Side-chain replacements in a minibinder against a cupin barrel protein

The target was a Cupin 2 conserved barrel domain-containing protein.

Target sequence: MRAAGSGAASEEAAKSMNVIDPARPATHALDAMIEAPDHHAVLLENGKVRVLDTRVEPGQRTPVHAHEWPAALYVLSWSDFVRYDMHGNVLVDSRTFPARPAVGSALWGGPIGPHHVENVGSEVLHILAVEIKE

Starting binder sequence: NITPKEFAAVMKKLTKPMKKIGKLVRKMDAKGAKKLTPADAAKAEKYNLQVEELSKQFPDVPNLIGD

Folding the sequences together gives this model.
Amino acid sequence: MRAAGSGAASEEAAKSMNVIDPARPATHALDAMIEAPDHHAVLLENGKVRVLDTRVEPGQRTPVHAHEWPAALYVLSWSDFVRYDMHGNVLVDSRTFPARPAVGSALWGGPIGPHHVENVGSEVLHILAVEIKE
Amino acid sequence: NITPKEFAAVMKKLTKPMKKIGKLVRKMDAKGAKKLTPADAAKAEKYNLQVEELSKQFPDVPNLIGD
Repeated sequence: MRAAGSGAASEEAAKSMNVIDPARPATHALDAMIEAPDHHAVLLENGKVRVLDTRVEPGQRTPVHAHEWPAALYVLSWSDFVRYDMHGNVLVDSRTFPARPAVGSALWGGPIGPHHVENVGSEVLHILAVEIKE
Repeated sequence: NITPKEFAAVMKKLTKPMKKIGKLVRKMDAKGAKKLTPADAAKAEKYNLQVEELSKQFPDVPNLIGD
């Protein structure tokens, strides 16, 4: 249940046009929107934030992907998950957390390098991420 | 630098704008839509500005594991 990103690539001059943002797009080759588009939808993006609607159904495992920016996270639905690095080593197993994050709680996540996530619980893992580009 | 108590206080302040964005997502889902309407996206943008402003208090905070 972490969202991550790192760095910003460009400045955009969106404020003088009806176009909402020629965005500071992700630069990481394994960005979530490149490698895991079936699990992340962009709800809004501008030069300061990218808002991702993240969903992983029970039993699903995401492709290896990265998040280059830190994010404020909001729990819409919780399920236990295991996060692996790109070599298959376990980085996080939520079943060992001292308490489950409550639905409706906010969390903070830093950038995360290449990893993948498996939903090992019985509910959808549904997390809103507001990625902070600066 | 931020203390654990200051971090918790900022996280509490983040909950309100994040909840507002979450309600827009649930409304989108209830309609079977894959995108926010332009009006709802504009509301989300206002809440995202609040989130971004609060986030300036965490420029170097490490990842949380086990929230």

All structures and effects on binding described here are a prediction model's plausible estimates, and none was measured.

The first round tried V25W, and the variant ranked far worse than the starting design. Val25, in the binder's first helix, had rested against target Leu76. With tryptophan there, the binder could no longer be placed reliably on the target. The likely reason is that a space suited to a small aliphatic side chain could not accommodate a bulky indole.

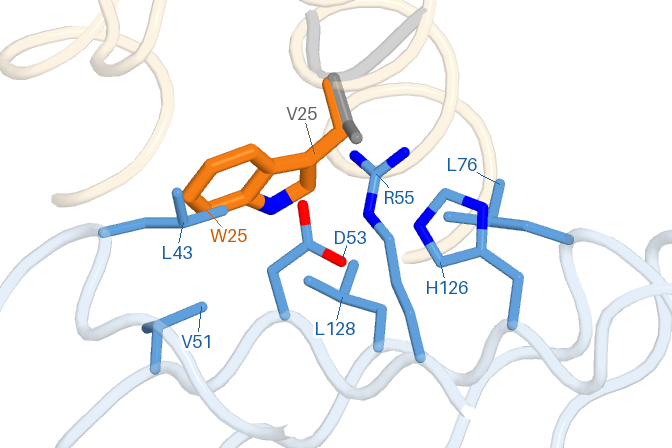
V25W laid onto the earlier pose near target Leu43, Leu76 and Leu128, with the old side chain in gray, the new one in orange and target residues in blue. These views use one predicted model apiece and draw its polar contacts as dashes; the text goes by what most predictions agree on, which may be fewer bonds.

With M18G, also in the first helix, the modelled interface deteriorated sharply. Binder Met18 had reached across target Ala72, Leu73, Tyr74 and Val130, whereas glycine only grazed Tyr74. Binder Phe7 and Lys19 lost their packing too, and new contacts from Leu14 and Val25 did not compensate. Removing the methionine probably left a hydrophobic patch on the target's strands uncovered, and glycine may also have weakened the helix.

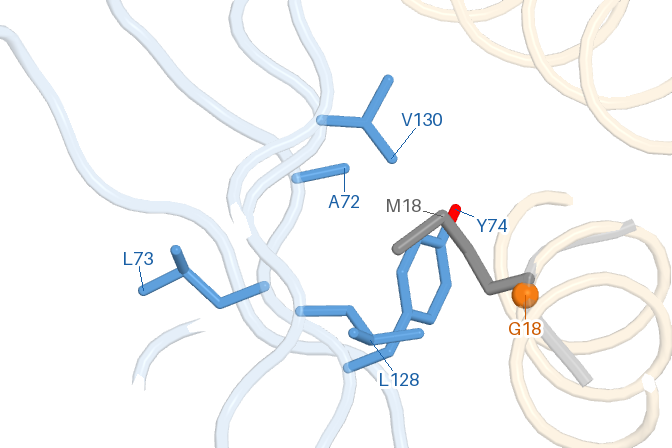
M18G beside target Ala72, Leu73, Tyr74, Leu128 and Val130.

Next came F58L, in the loop after the binder's second helix, which scored far above the starting design. Both phenylalanine and leucine lay against target Trp108, but in the variant the backbone of binder Pro59 also formed a hydrogen bond to that tryptophan. The smaller side chain may have let the loop settle more closely while preserving the hydrophobic contact. This variant became the working design.

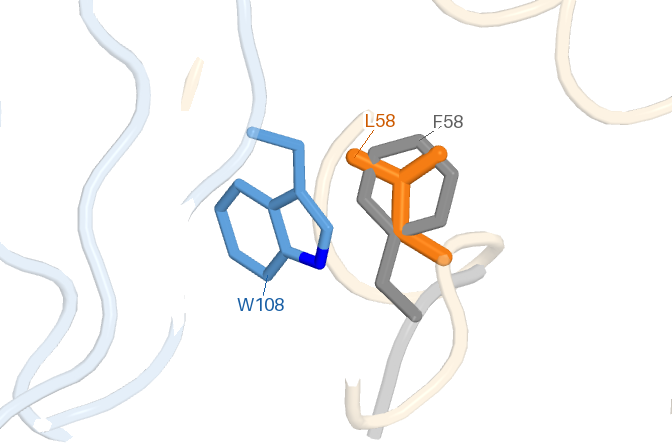
F58L next to target Trp108.

The replacement T15I, in the first helix, ranked level with the working design and was not kept. Threonine had only brushed target Tyr74, Gly104 and Ala106, while isoleucine packed against Ser105 and Ala106. Binder Asn48 also shifted from target Val49 to Val51. The added nonpolar contact brought no net predicted benefit.

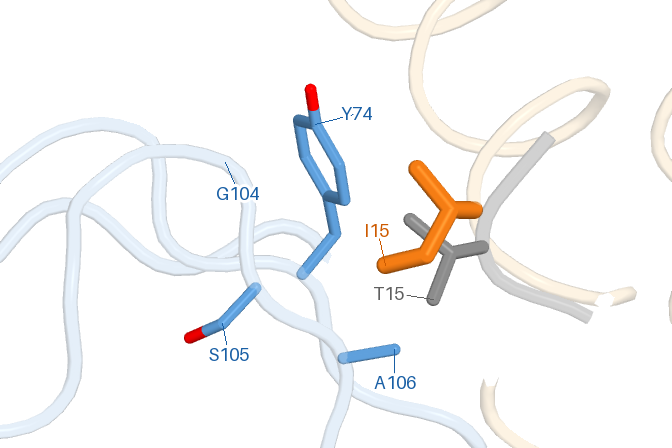
T15I with target Tyr74, Gly104, Ser105 and Ala106.

In the binder's C-terminal loop, P62H left the ranking essentially unchanged. Proline had made a glancing contact with target Gly110, and histidine found no consistent partner. Neither side chain seemed to contribute much to the interface, and Pro62 stayed.

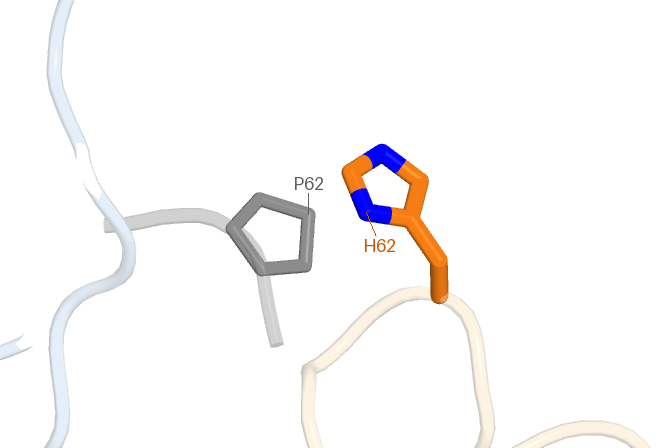
P62H with the old binder laid onto the new pose and no target residue near enough to draw.

Farther along that loop, G66S scored about the same as the working design and was set aside. Faint contacts with target Phe81, Arg83, Ile112 and Val117 gave way to an equally faint one with Pro114. This suggested a loosely held tail that could shift at little cost.

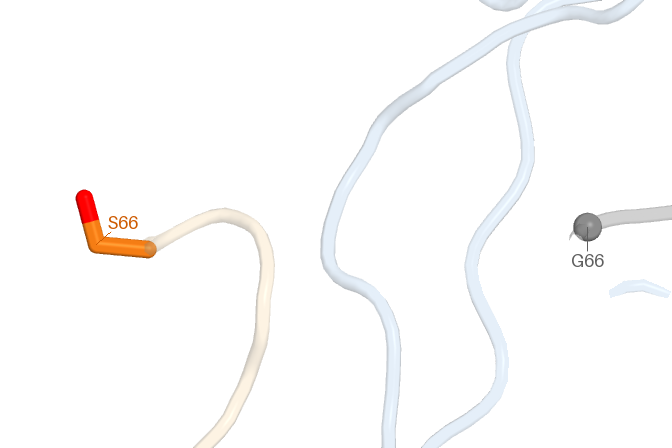
G66S with the old binder laid onto the new pose, without any target residue in drawing range.

The following round tested N63S, and the modelled interface neither improved nor deteriorated appreciably. Binder Asn63 had leaned on target Ile112, while the shorter serine only skimmed Pro111, Ile112 and Gly113. The lost packing apparently mattered little, though the working design retained asparagine.

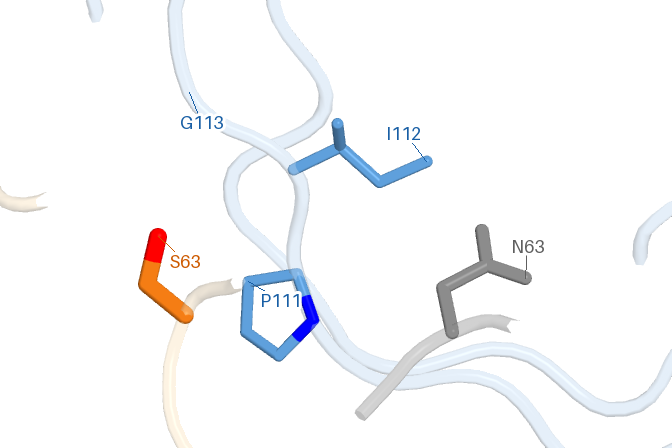
N63S near target Pro111, Ile112 and Gly113, with the old binder laid onto the new pose.

Back in the first helix, L14W ranked far worse. In the working design, Leu14 lightly touched target Ala72 and Ala106, whereas tryptophan pressed against Ala72 and Trp108. Contacts changed on the binder's second helix as well, where Asn48 moved from target Val49 to Val51 and Leu49 met target Lys48. The large ring may have disturbed how both helices sat, so that extra contact came with a poorer overall fit.

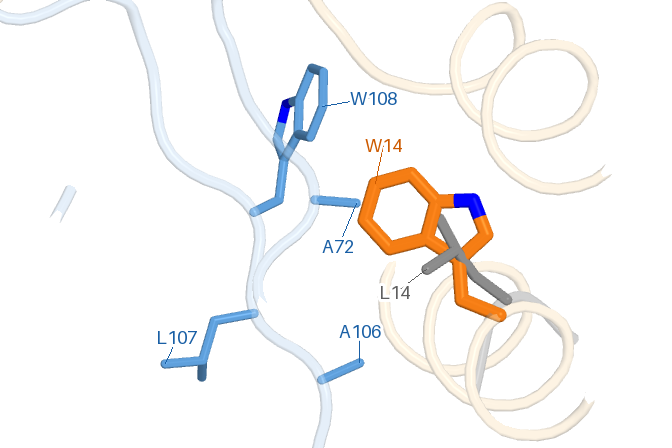
L14W beside target Ala72, Ala106, Leu107 and Trp108.

Binder position 63 was then changed by N63P, which scored on a par with the working design and was not carried forward. Proline lay against target Glu68 and Trp69 in place of Ile112. Asparagine, serine and proline had now ranked alike despite different contacts, implying that no particular side chain was required here.

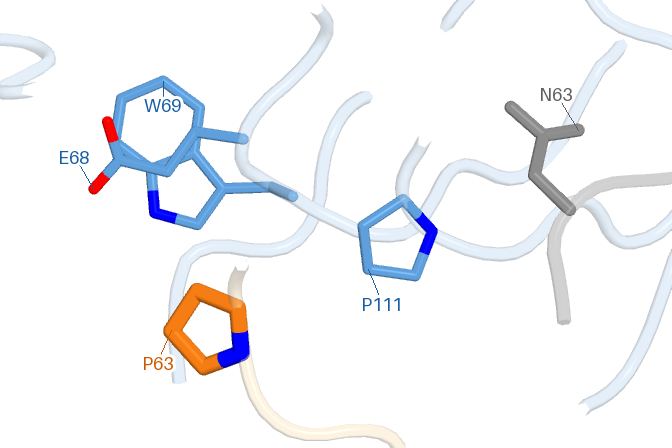
N63P near target Glu68, Trp69 and Pro111, with the old binder laid onto the new pose.

The loop replacement I65L made no real difference to the ranking, so Ile65 remained. Isoleucine had contacted target Leu107, while leucine met Asp85, Leu91 and Gly113. Such a change of partners after so conservative a replacement suggested that the tail had several comparable placements.

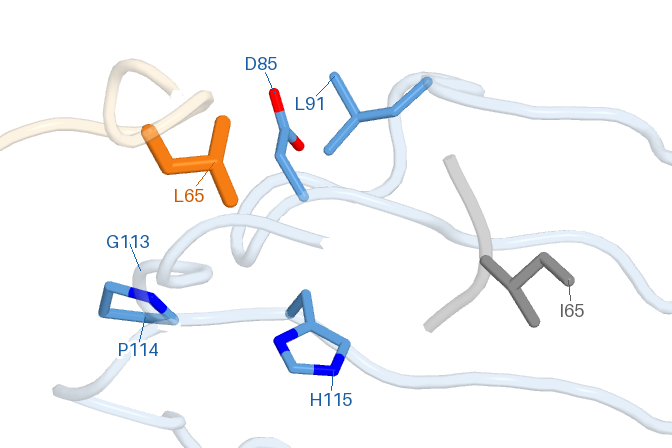
I65L near target Asp85, Leu91 and Gly113, with the old binder laid onto the new pose.

L36Q, in the loop joining the binder's helices, scored far below the working design. Leu36 had made only marginal contact with target Asn18 and Leu43, yet the glutamine variant had no dependable predicted placement. Those contacts do not explain so large an effect. One possibility is that leucine helped hold the two helices together in a way that polar glutamine could not.

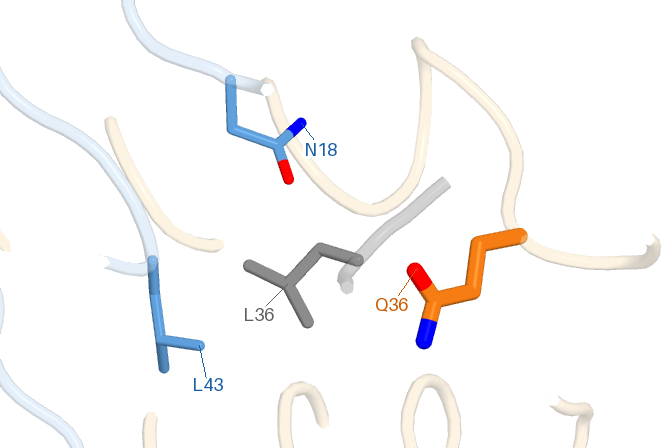
L36Q laid onto the earlier pose near target Asn18 and Leu43.

The next round introduced I21K into the first helix, and it ranked far worse. Binder Ile21 had sat against target Leu128, and with lysine the position of the whole binder became uncertain. Burying a charge against this nonpolar strand surface would be costly, which probably accounts for the result.

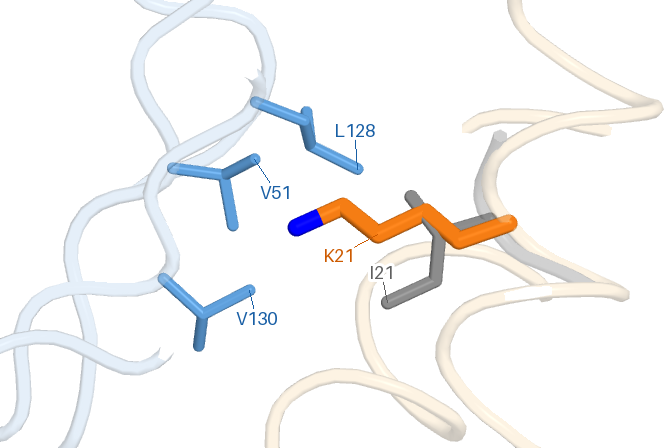
I21K laid onto the earlier pose near target Val51, Leu128 and Val130.

At the binder's C-terminus, D67L improved the modelled interface. Aspartate had hardly reached target Arg83 and Ile112. Leucine nestled against Thr54, Arg55, Leu125 and Ile127, and its backbone formed hydrogen bonds to target His65 and His115. Elsewhere, binder Thr15 gained contact with target Ala106 and binder Met18 with target Leu128, although binder Phe7 left target Trp108 and binder Asp29 approached the like-charged target Asp53. Shedding a charged side chain may have allowed the tail to enter this largely hydrophobic site. D67L joined F58L in the working design.

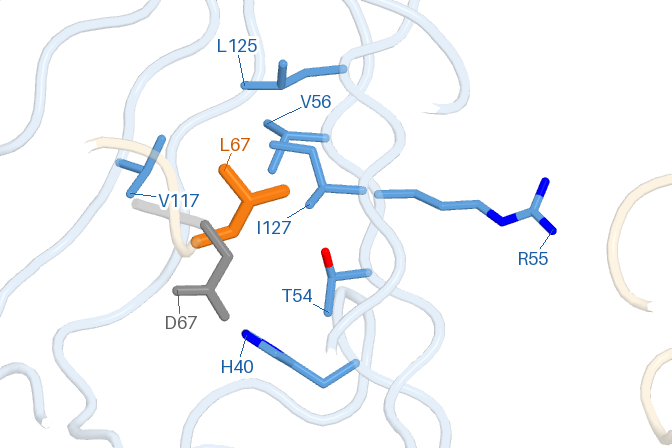
D67L among target Thr54, Arg55, Val117, Leu125 and Ile127.

M28I, in the first helix, ranked about equal to this new working design and was not adopted. Methionine had packed against target Leu43, which the shorter, branched isoleucine scarcely reached. Close packing there appeared to be dispensable.

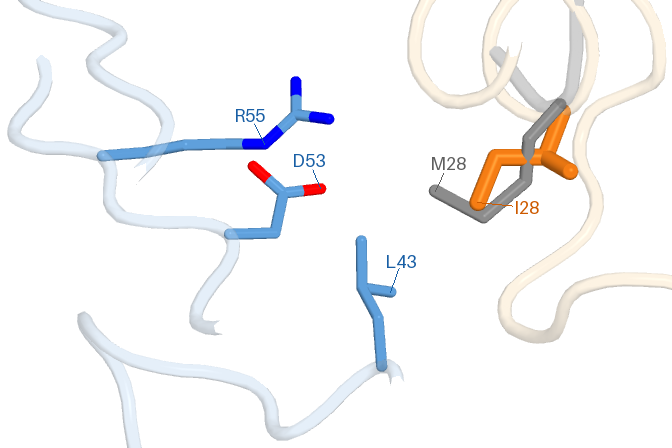
M28I with target Leu43, Asp53 and Arg55.

With V61L in the C-terminal loop, the ranking held steady. Valine had touched target Trp108 and shared a backbone-to-backbone hydrogen bond with Gly110. Leucine kept only the hydrogen bond, and binder Met18 and Leu36 lost contact with target Leu128 and Leu44, respectively. The backbone interaction may have mattered more than the side chain at this position. Val61 was retained.

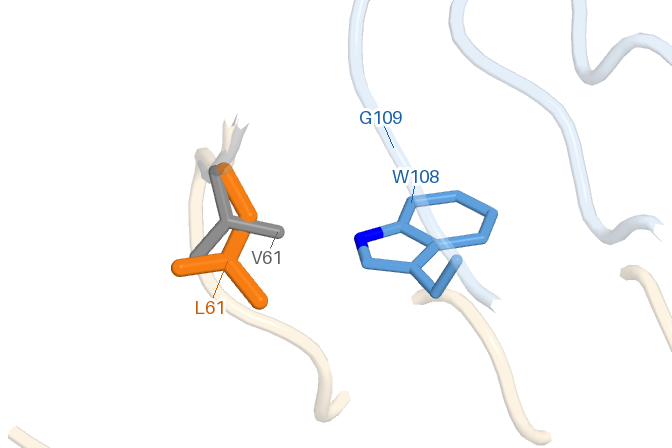
V61L beside target Trp108 and Gly109.

The replacement L67A scored about level with the working design, which kept its leucine. Alanine gave up the packing against target Thr54, Arg55, Leu125 and Ile127, but it met Val117 and preserved the backbone hydrogen bonds to His65 and His115. Binder Met18 traded target Leu128 for Ala106, and binder Asp29 was no longer close to target Asp53. Since alanine served about as well as leucine, the earlier gain probably owed more to removing aspartate and anchoring the backbone than to leucine's bulk.

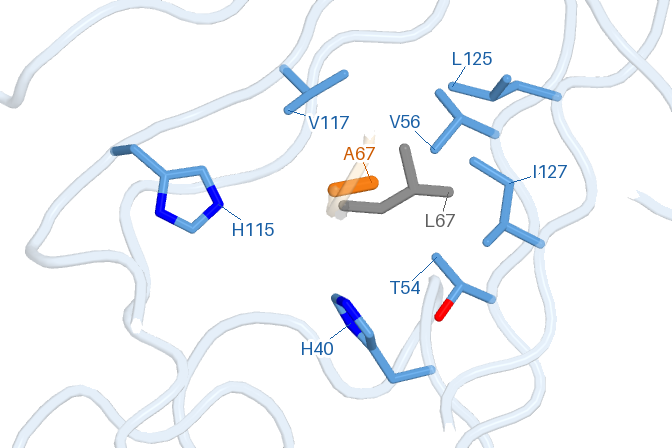
L67A among target Thr54, His115, Val117, Leu125 and Ile127.

The best design overall carried F58L and D67L. It ranked far better than the start, and its interface was predicted with confidence.

Final binder sequence: NITPKEFAAVMKKLTKPMKKIGKLVRKMDAKGAKKLTPADAAKAEKYNLQVEELSKQLPDVPNLIGL

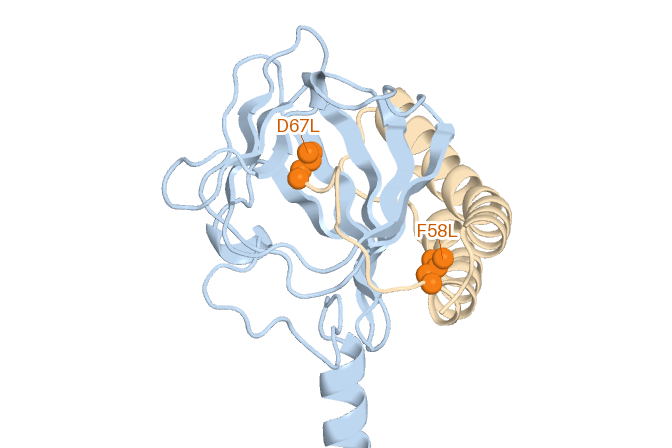
The whole final complex, with the target in pale blue, the binder in pale orange and the side chains changed by F58L and D67L as orange spheres.

Against this target, the predictions favored a first helix that laid well-sized hydrophobic side chains across the strands. Binder Met11 covered target Ala106 to Trp108, Met18 spanned the patch around target Tyr74 and Val130, and Ile21 and Val25 met target Leu128 and Leu76. On the binder's second helix, Glu45, Asn48, Val51, Glu52 and Ser55 added contacts, though these positions, like Met11, were never varied.

In the C-terminal loop, the predictions preferred leucine to phenylalanine at binder position 58, beside target Trp108. At position 67 they favored a nonpolar residue, either leucine or alanine, with its backbone bonded to target His65 and His115. Binder positions 15, 28, 61, 62, 63, 65 and 66 tolerated the replacements tried. The choices to avoid for predicted binding were tryptophan at 14 or 25, glycine at 18, lysine at 21, glutamine at 36 and aspartate at 67.